Biochemist: This site on an ankyrin repeat domain-containing protein mixes exposed leucines and alanines with arginines and an aspartate. How does a nanobody cover the greasy parts while satisfying the charges?

The target is: MIQQLADDAMAGDAETVRRLLASLMLASDYTNEGWTALHPAVANGRVETARMLLRAGAAADARTGDAGSEQRRNKTPLALLAVEDRTGEGGTPVSPEVDSAMRALLREYGAS

The starting nanobody is: QVQLQESGGGLVQAGGSLRLSCTYSGQTYRALASGWFRQAPGKERETVATILVTDDYIQYADAVKGRFTISRDNAKDTVYLEMNSLKPEDTAVYYCASESRVNKYRSSINWGQGTQVTVSS

A model of the two together, with the target as the first chain:
């Protein structure tokens, strides 16, 4: 269930994410890989989905766990935005506009 | 420590109405989502109606659409389920649930004890 929320957050599927959150899925929970759903949403530039997660209780400064490369371990969502290969798959760059909107959103919810 | 108190269950004839209430206490952080669930004997617990408080987004199970209405009263810390046109198939123990923050980083779901609804034919 939490992995499905993280996968749909990564894809930016806002309707499915909303339905899962309304089914009392916990936006703050971690996957076995050590990410909350907010992390892949941020890393993939999914601003609407990230906002939903933050409203539903995701912590804006939650850190990733110890799995994966050094670049992505123990990172807040803001720190993930600075990582060149933030998704671990050589993902598509987000536009400066999306990057700026994401940073503003995270700061609105208390990230620094 | 969030505690939920359900009320309003009982015995009613088919076609009748009931209103369930669920009152929250001990809440340090605001509710993020709330809902009503039900479990009939020998069946798995199923979703009846939920509300994502932050978006006012409501979902209903197909079986209850048009007959049941979920609502909330923030001033009273209460969530309601208005049940109309009740059918014998609606007979179950009804539970309320609420998701709220435990601290800055975690949320949890709190459950009520359940209230019996019995619809006679």
């Amino acid at each position: 269930m939490i992995q499905q929320l993280a996968d749909d957050a990564m894809a930016g599927d806002a309707e499915t994410v909303r339905r899962l959150l309304a089914s009392l899925m916990l936006a703050s929970d971690y996957t076995n890989e050590g990410w909350t759903a907010l992390h892949p949403a941020v890393a993939n530039g999914r601003v609407e989905t990230a906002r939903m997660l933050l409203r539903a209780g995701a912590a804006a400064d939650a850190r990733t766990g110890d799995a994966g490369s050094e670049q992505r371990r123990n990172k807040t969502p803001l720190a993930l935005l600075a990582v060149e290969d933030r998704t671990g798959e050589g993902g598509t760059p987000v536009s400066p506009e999306v990057d700026s909107a994401m940073r503003a959103l995270l700061r609105e919810y208390g990230a620094s | 420590q969030v505690q939920l108190q359900e009320s309003g269950g009982g015995l009613v004839q088919a076609g009748g109405s009931l209103r369930l209430s669920c009152t929250y206490s001990g809440q340090t952080y605001r509710a993020l989502a709330s809902g009503w669930f039900r479990q009939a004997p020998g069946k798995e617990r199923e979703t009846v109606a939920t509300i994502l408080v932050t978006d006012d987004y409501i979902q209903y199970a197909d079986a209850v659409k048009g007959r049941f209405t979920i609502s909330r009263d923030n001033a009273k810390d209460t969530v309601y389920l208005e049940m109309n046109s009740l059918k014998p198939e609606d007979t179950a123990v009804y539970y309320c649930a609420s998701e709220s923050r435990v601290n800055k980083y975690r949320s949890s779901i709190n459950w009520g004890q359940g209230t019996q609804v019995t619809v006679s034919s």

Structural biologist: Initially, CDR2 meets the target's helical Arg18, Arg19, Ala22 and Arg55, while CDR3 covers its loop residues Leu24, Leu26, Ser28 and Asp61. Numbering is sequential along each chain, following no antibody scheme. All structures and outcomes here are computed, not measured.

Biochemist: What does tyrosine in place of Asp55 do in the binder's CDR2?

Structural biologist: Predicted affinity is far lower. The aspartate forms salt bridges with target Arg18 and Arg55, and the mutant has no reliable placement. A bulky, neutral ring probably cannot replace that charge pairing.

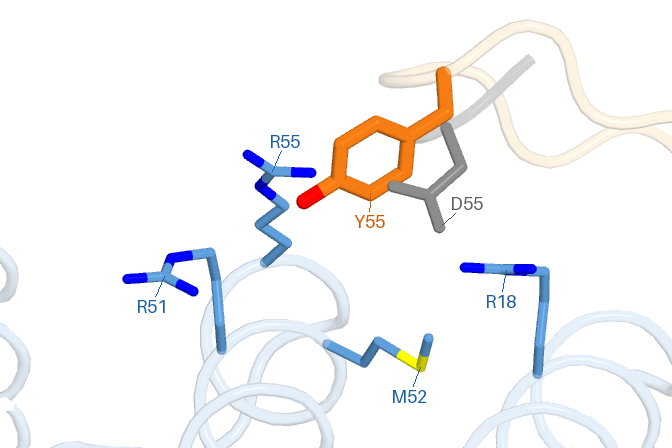
Tyrosine (orange) in place of binder Asp55 (gray), with target residues including Arg18 and Arg55 in blue. Here and below, any dashes link polar atoms that lie close in one sampled model; the text goes by what most predictions agree on, which may be fewer bonds.

Biochemist: And phenylalanine in place of Leu32 in CDR1, with glutamine in place of Tyr57 in CDR2?

Structural biologist: The pair is predicted to weaken binding greatly. Leu32 rests on target Ala56, and Tyr57 lies across target Arg18, Arg19 and Ala22. The new contacts are uncertain; crowding or lost aromatic packing could be responsible.

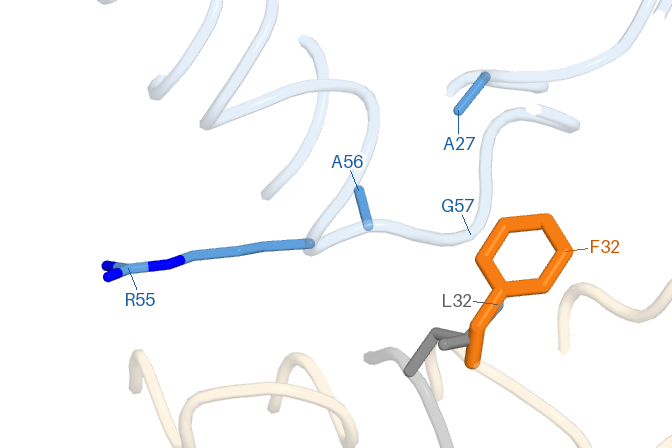
Phenylalanine in place of Leu32, near target Ala56 and Gly57.

Biochemist: What about valine in place of Leu32?

Structural biologist: Predicted affinity is essentially unchanged. Valine still reaches target Ala56, so a smaller hydrophobic group seems sufficient. Binder Leu52 gains contact with target Arg18, while binder Arg101 loses its hydrogen bond to the backbone of target Gly57. The working design keeps leucine.

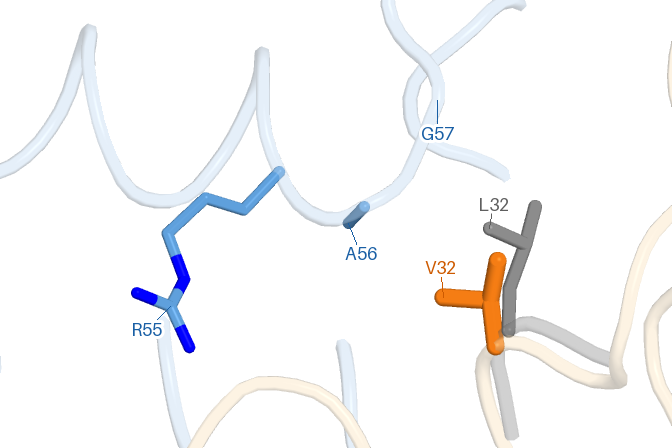
Valine in place of Leu32, near target Ala56.

Biochemist: In CDR2, valine in place of Leu52 and tyrosine in place of Gln59?

Structural biologist: The predicted effect is strongly negative, with no dependable pose. Leu52 sits against target Leu21 and Ala22, while Gln59 hydrogen-bonds to target Ser23 and the Arg19 backbone. Valine may fall short, or tyrosine may disrupt those bonds.

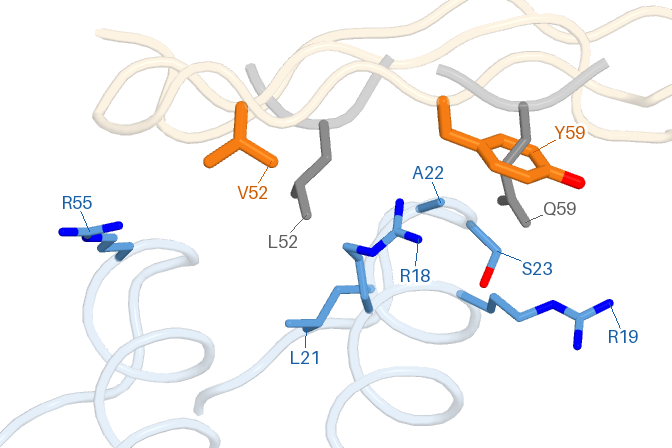
Valine in place of Leu52 and tyrosine in place of Gln59, near target Arg19, Ala22 and Ser23.

Biochemist: In CDR3, phenylalanine in place of Ser107?

Structural biologist: It is predicted to diminish binding sharply. Serine's backbone hydrogen-bonds to target Ser28. The mutant cannot be placed confidently, perhaps because the ring obstructs that close approach.

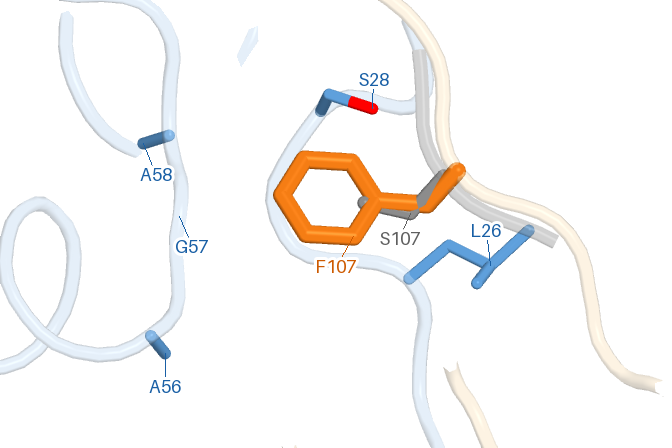
Phenylalanine in place of Ser107, near target Leu26 and Ser28.

Biochemist: How about tyrosine in place of both Ser34 in CDR1 and Arg101 in CDR3?

Structural biologist: Predicted affinity is much lower. Ser34 grazes target Leu24, and Arg101 bonds to the backbone of target Gly57. Either ring might be hard to accommodate, but no trustworthy pose shows which.

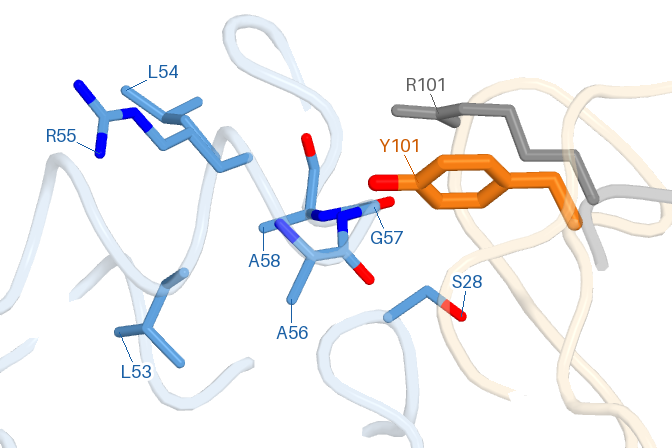
Tyrosine in place of Arg101, near target Gly57.

Biochemist: Tyrosine in place of Asp55, now with phenylalanine in place of Ala97 in CDR3?

Structural biologist: This mutant is predicted to weaken binding severely, and its geometry is unresolved. Ala97 only brushes target Leu24. Losing the aspartate's salt bridges could suffice, so phenylalanine's own effect is unknown.

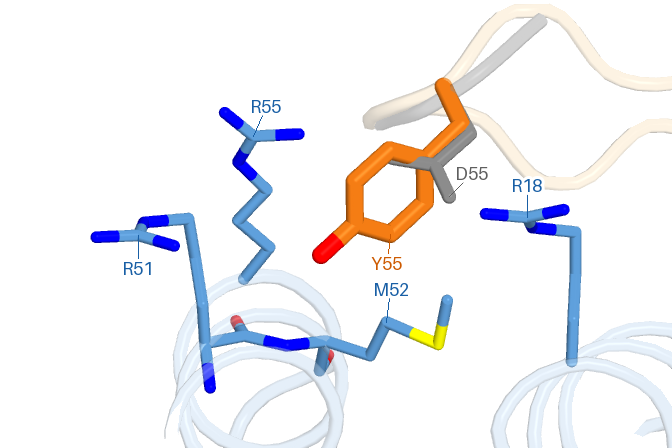
Tyrosine in place of Asp55, near target Arg18 and Arg55.

Biochemist: Asparagine in place of Ser108, in CDR3?

Structural biologist: The predicted effect is neutral. Serine hardly reaches target Leu26, and asparagine makes no consistent contact, so little seems at stake in this exchange. Serine stays.

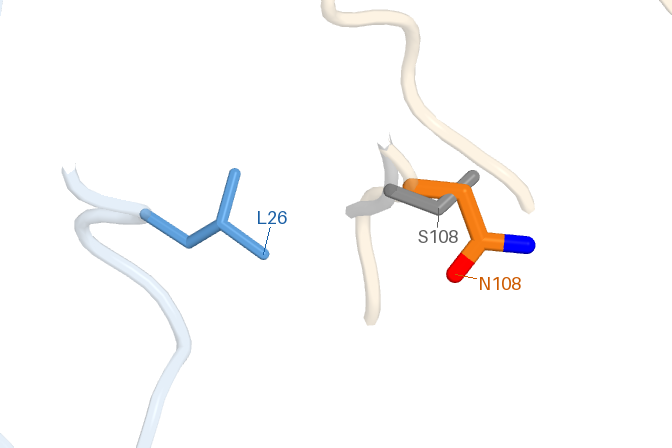
Asparagine in place of Ser108, with target Leu26.

Biochemist: Aspartate in place of Leu52, plus leucine in place of Ser107?

Structural biologist: Predicted affinity is far lower, without a credible pose. Aspartate would bring charge against nonpolar target Leu21 and Ala22, and leucine might disturb the backbone bond to target Ser28.

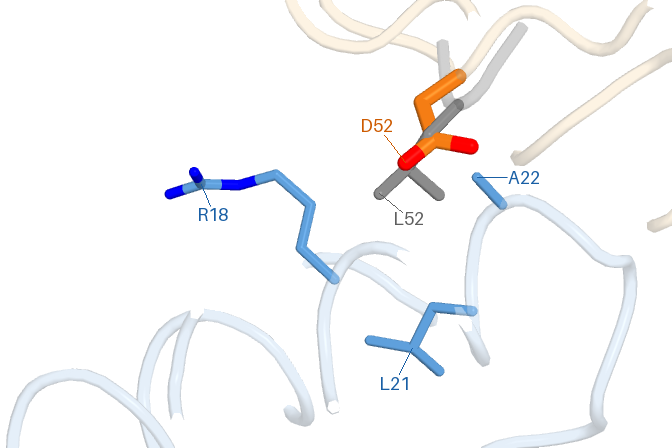
Aspartate in place of Leu52, near target Leu21 and Ala22.

Biochemist: Tyrosine in place of Leu52, with arginine in place of Tyr57?

Structural biologist: Together they are predicted to diminish binding greatly. Both original residues cover the helix around target Ala22. The new arrangement is uncertain, but tyrosine may be too large, and arginine may repel target Arg18 and Arg19.

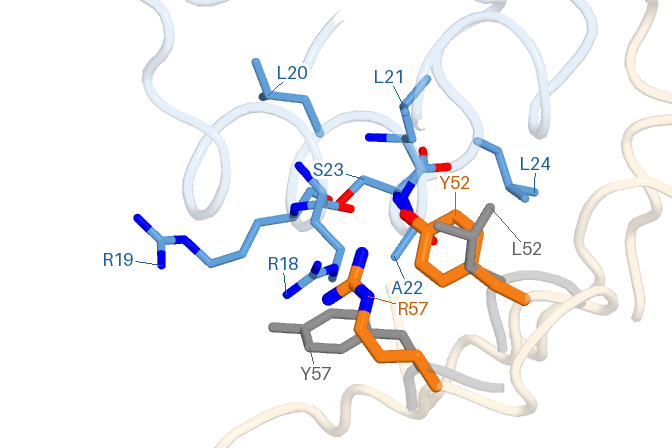
Tyrosine in place of Leu52 and arginine in place of Tyr57, near target Arg18, Arg19 and Ala22.

Biochemist: Alanine in place of Thr54 in CDR2, with valine in place of Ile109 in CDR3?

Structural biologist: The pair is predicted to strengthen binding. Alanine retains threonine's packing against target Arg55 and adds a hydrogen bond to it through its own backbone. Valine keeps isoleucine's contact with target Leu24 but loses Leu26. The smaller alanine may let CDR2 settle closer, though neither substitution can be credited alone. Both enter the working design.

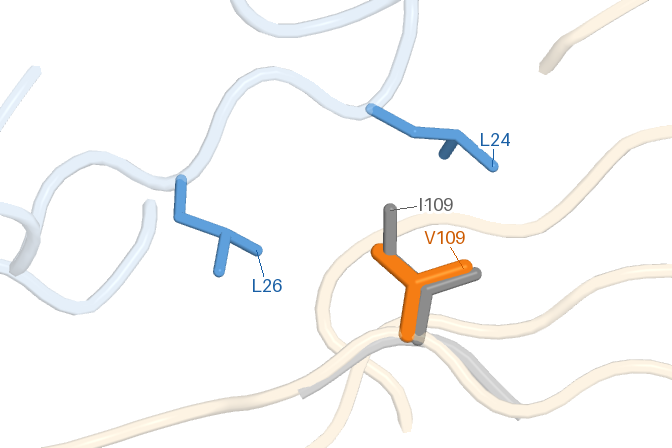
Valine in place of Ile109, near target Leu24 and Leu26.

Biochemist: In CDR3, glutamine in place of Arg106 and aspartate in place of Ser107?

Structural biologist: The predicted effect is strongly negative. Arg106 skims target Ser28 and Asp29, glutamine only Ser28. Aspartate keeps the backbone bond to Ser28 and adds another hydrogen bond there, while binder Val109 reaches target Leu26. These contacts don't explain the loss; extra negative charge near target Asp29 might.

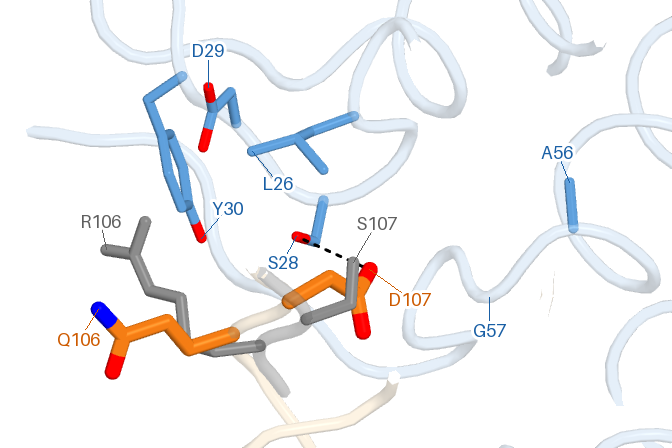
Glutamine in place of Arg106 and aspartate in place of Ser107, near target Ser28 and Asp29.

Biochemist: Isoleucine in place of Asp55, and methionine in place of Ser108?

Structural biologist: Predicted affinity is much lower, with no reliable placement. In the working design, Asp55 pairs with target Arg18, whereas Ser108 scarcely meets target Leu26. The missing charge is the likelier cause.

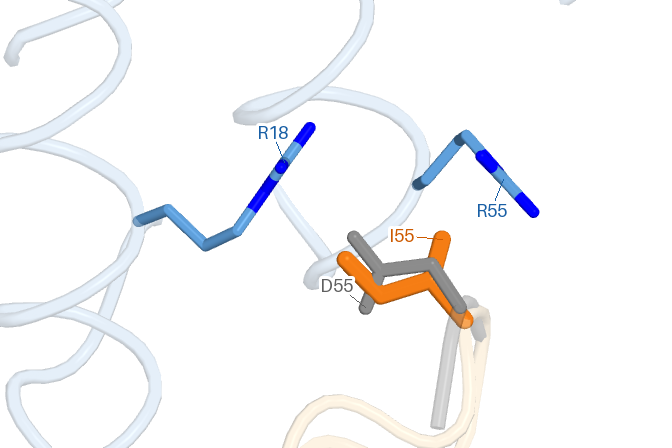
Isoleucine in place of Asp55, near target Arg18 and Arg55.

Biochemist: Proline in place of Ala33 in CDR1, with phenylalanine in place of Glu99 in CDR3?

Structural biologist: They are predicted to weaken binding sharply. Ala33 lightly touches target Leu21 and Leu24, and Glu99 leans on target Leu26. Proline could distort the backbone or phenylalanine overfill the space, but the pose is too uncertain to tell.

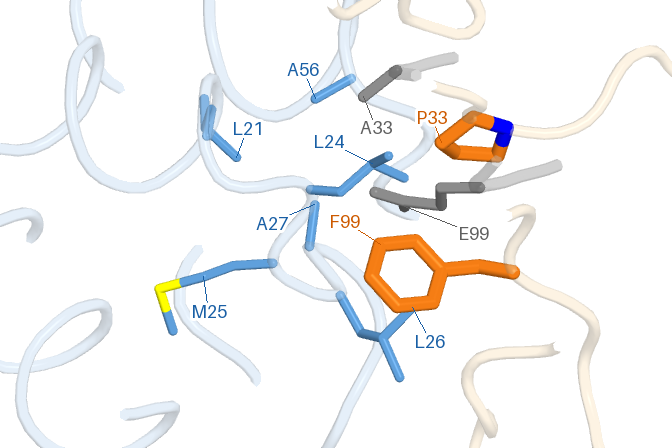
Proline in place of Ala33 and phenylalanine in place of Glu99, near target Leu24 and Leu26.

Biochemist: And alanine in place of Glu99?

Structural biologist: That is predicted to boost binding. Alanine only grazes target Leu24 and Leu26, but binder Val109 now nestles against Leu26. Removing a carboxylate from beside these leucines plausibly makes them easier to bury. The working design takes this substitution.

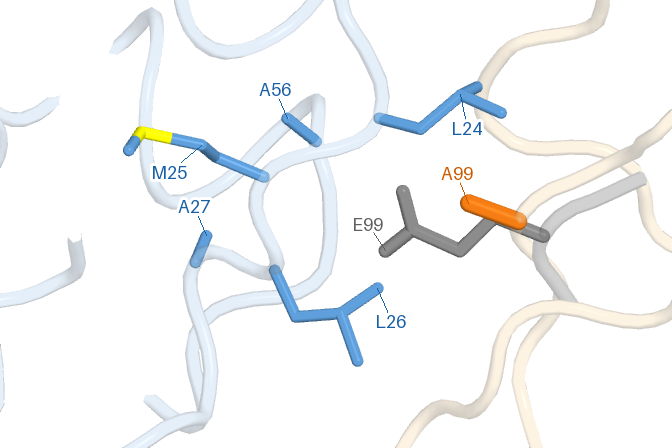
Alanine in place of Glu99, near target Leu24 and Leu26.

Biochemist: Isoleucine in place of Ala33?

Structural biologist: Predicted affinity is far lower. Alanine sits just within reach of target Leu21, Ala22 and Leu24; isoleucine presses on Leu24, as binder Trp111 now does too. The added contacts don't explain the drop, though bulk here may unsettle the surrounding fit.

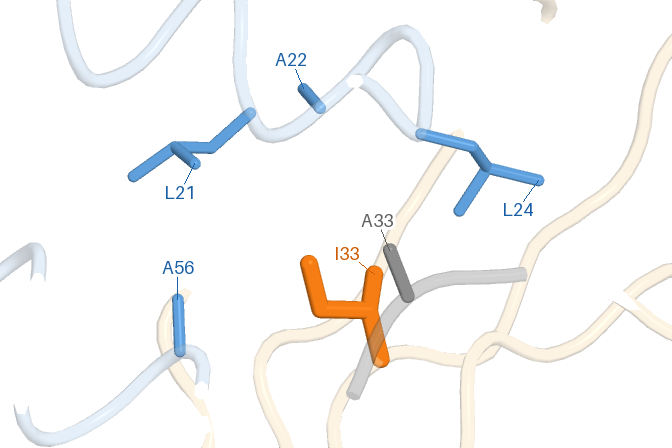
Isoleucine in place of Ala33, near target Leu21, Ala22 and Leu24.

Biochemist: Serine in place of Ala33, with arginine in place of Lys104 in CDR3?

Structural biologist: Predicted affinity is about the same. Serine preserves alanine's light contacts. Arginine maintains lysine's salt bridge to target Asp61 and adds a hydrogen bond to the backbone of target Gly110, without evident benefit. Neither is carried forward.

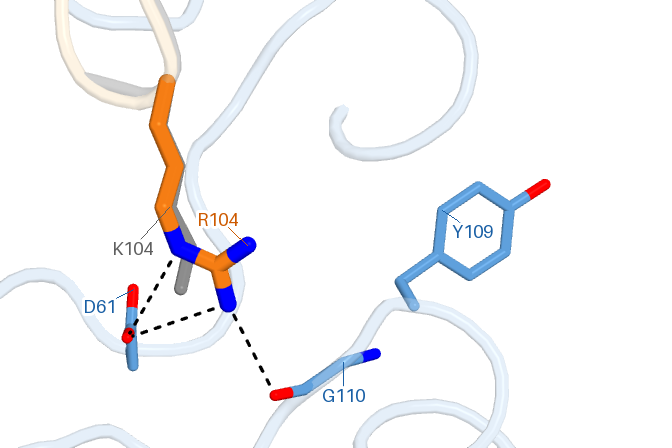
Arginine in place of Lys104, near target Asp61, Tyr109 and Gly110.

Biochemist: And arginine in place of Lys104 alone?

Structural biologist: The predicted effect is neutral. Either residue pairs with target Asp61, suggesting that either positive group serves. Lysine stays.

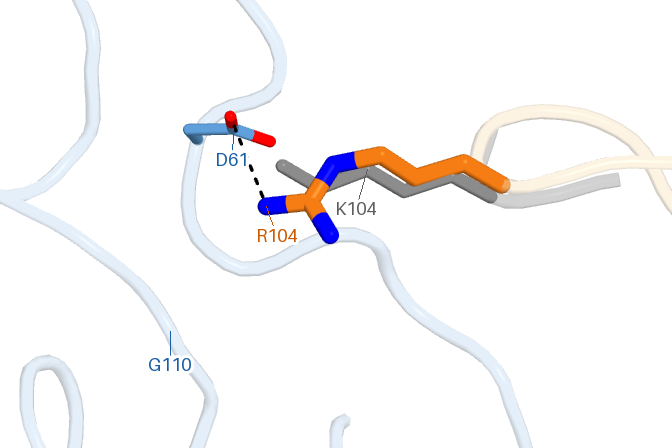
Arginine in place of Lys104, near target Asp61 and Gly110.

Biochemist: Which design comes out best overall?

Structural biologist: The one with alanine in place of Thr54, alanine in place of Glu99 and valine in place of Ile109. Its predicted affinity is higher than the starting nanobody's, and its interface is modelled with moderate confidence.

Its sequence is: QVQLQESGGGLVQAGGSLRLSCTYSGQTYRALASGWFRQAPGKERETVATILVADDYIQYADAVKGRFTISRDNAKDTVYLEMNSLKPEDTAVYYCASASRVNKYRSSVNWGQGTQVTVSS

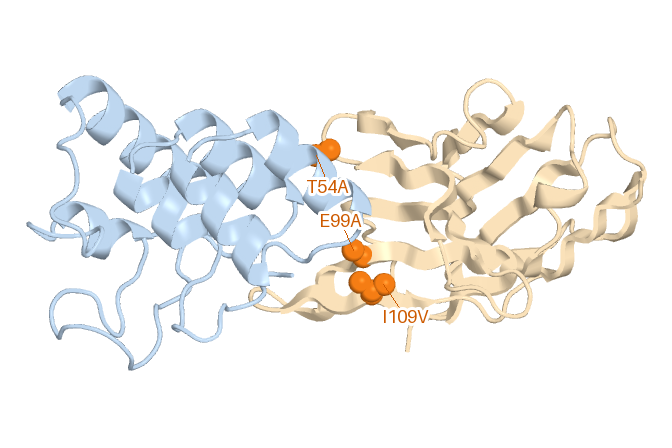
The final complex, with the target pale blue, the binder pale orange and side chains that differ from the start as orange spheres.

Biochemist: So what does this target want from a binder?

Structural biologist: In CDR2, the predictions favor acidic Asp55 beside target Arg18, with aliphatic Leu52 and aromatic Tyr57 covering the helix around target Ala22. In CDR3, they favor lysine or arginine at 104 facing target Asp61, and small Ser107 beside target Ser28. Binder Tyr105 and framework Phe37 also make contacts, but remain untested.

Target Leu24 and Leu26 appear to suit compact nonpolar partners: Ala99, and Val109, whose support comes only jointly with Ala54. Binder position 32 accepts leucine or valine. The predictions argue against removing the charge of Asp55, putting bulk at binder positions 33 or 107, or making the loop beside target Asp29 more acidic.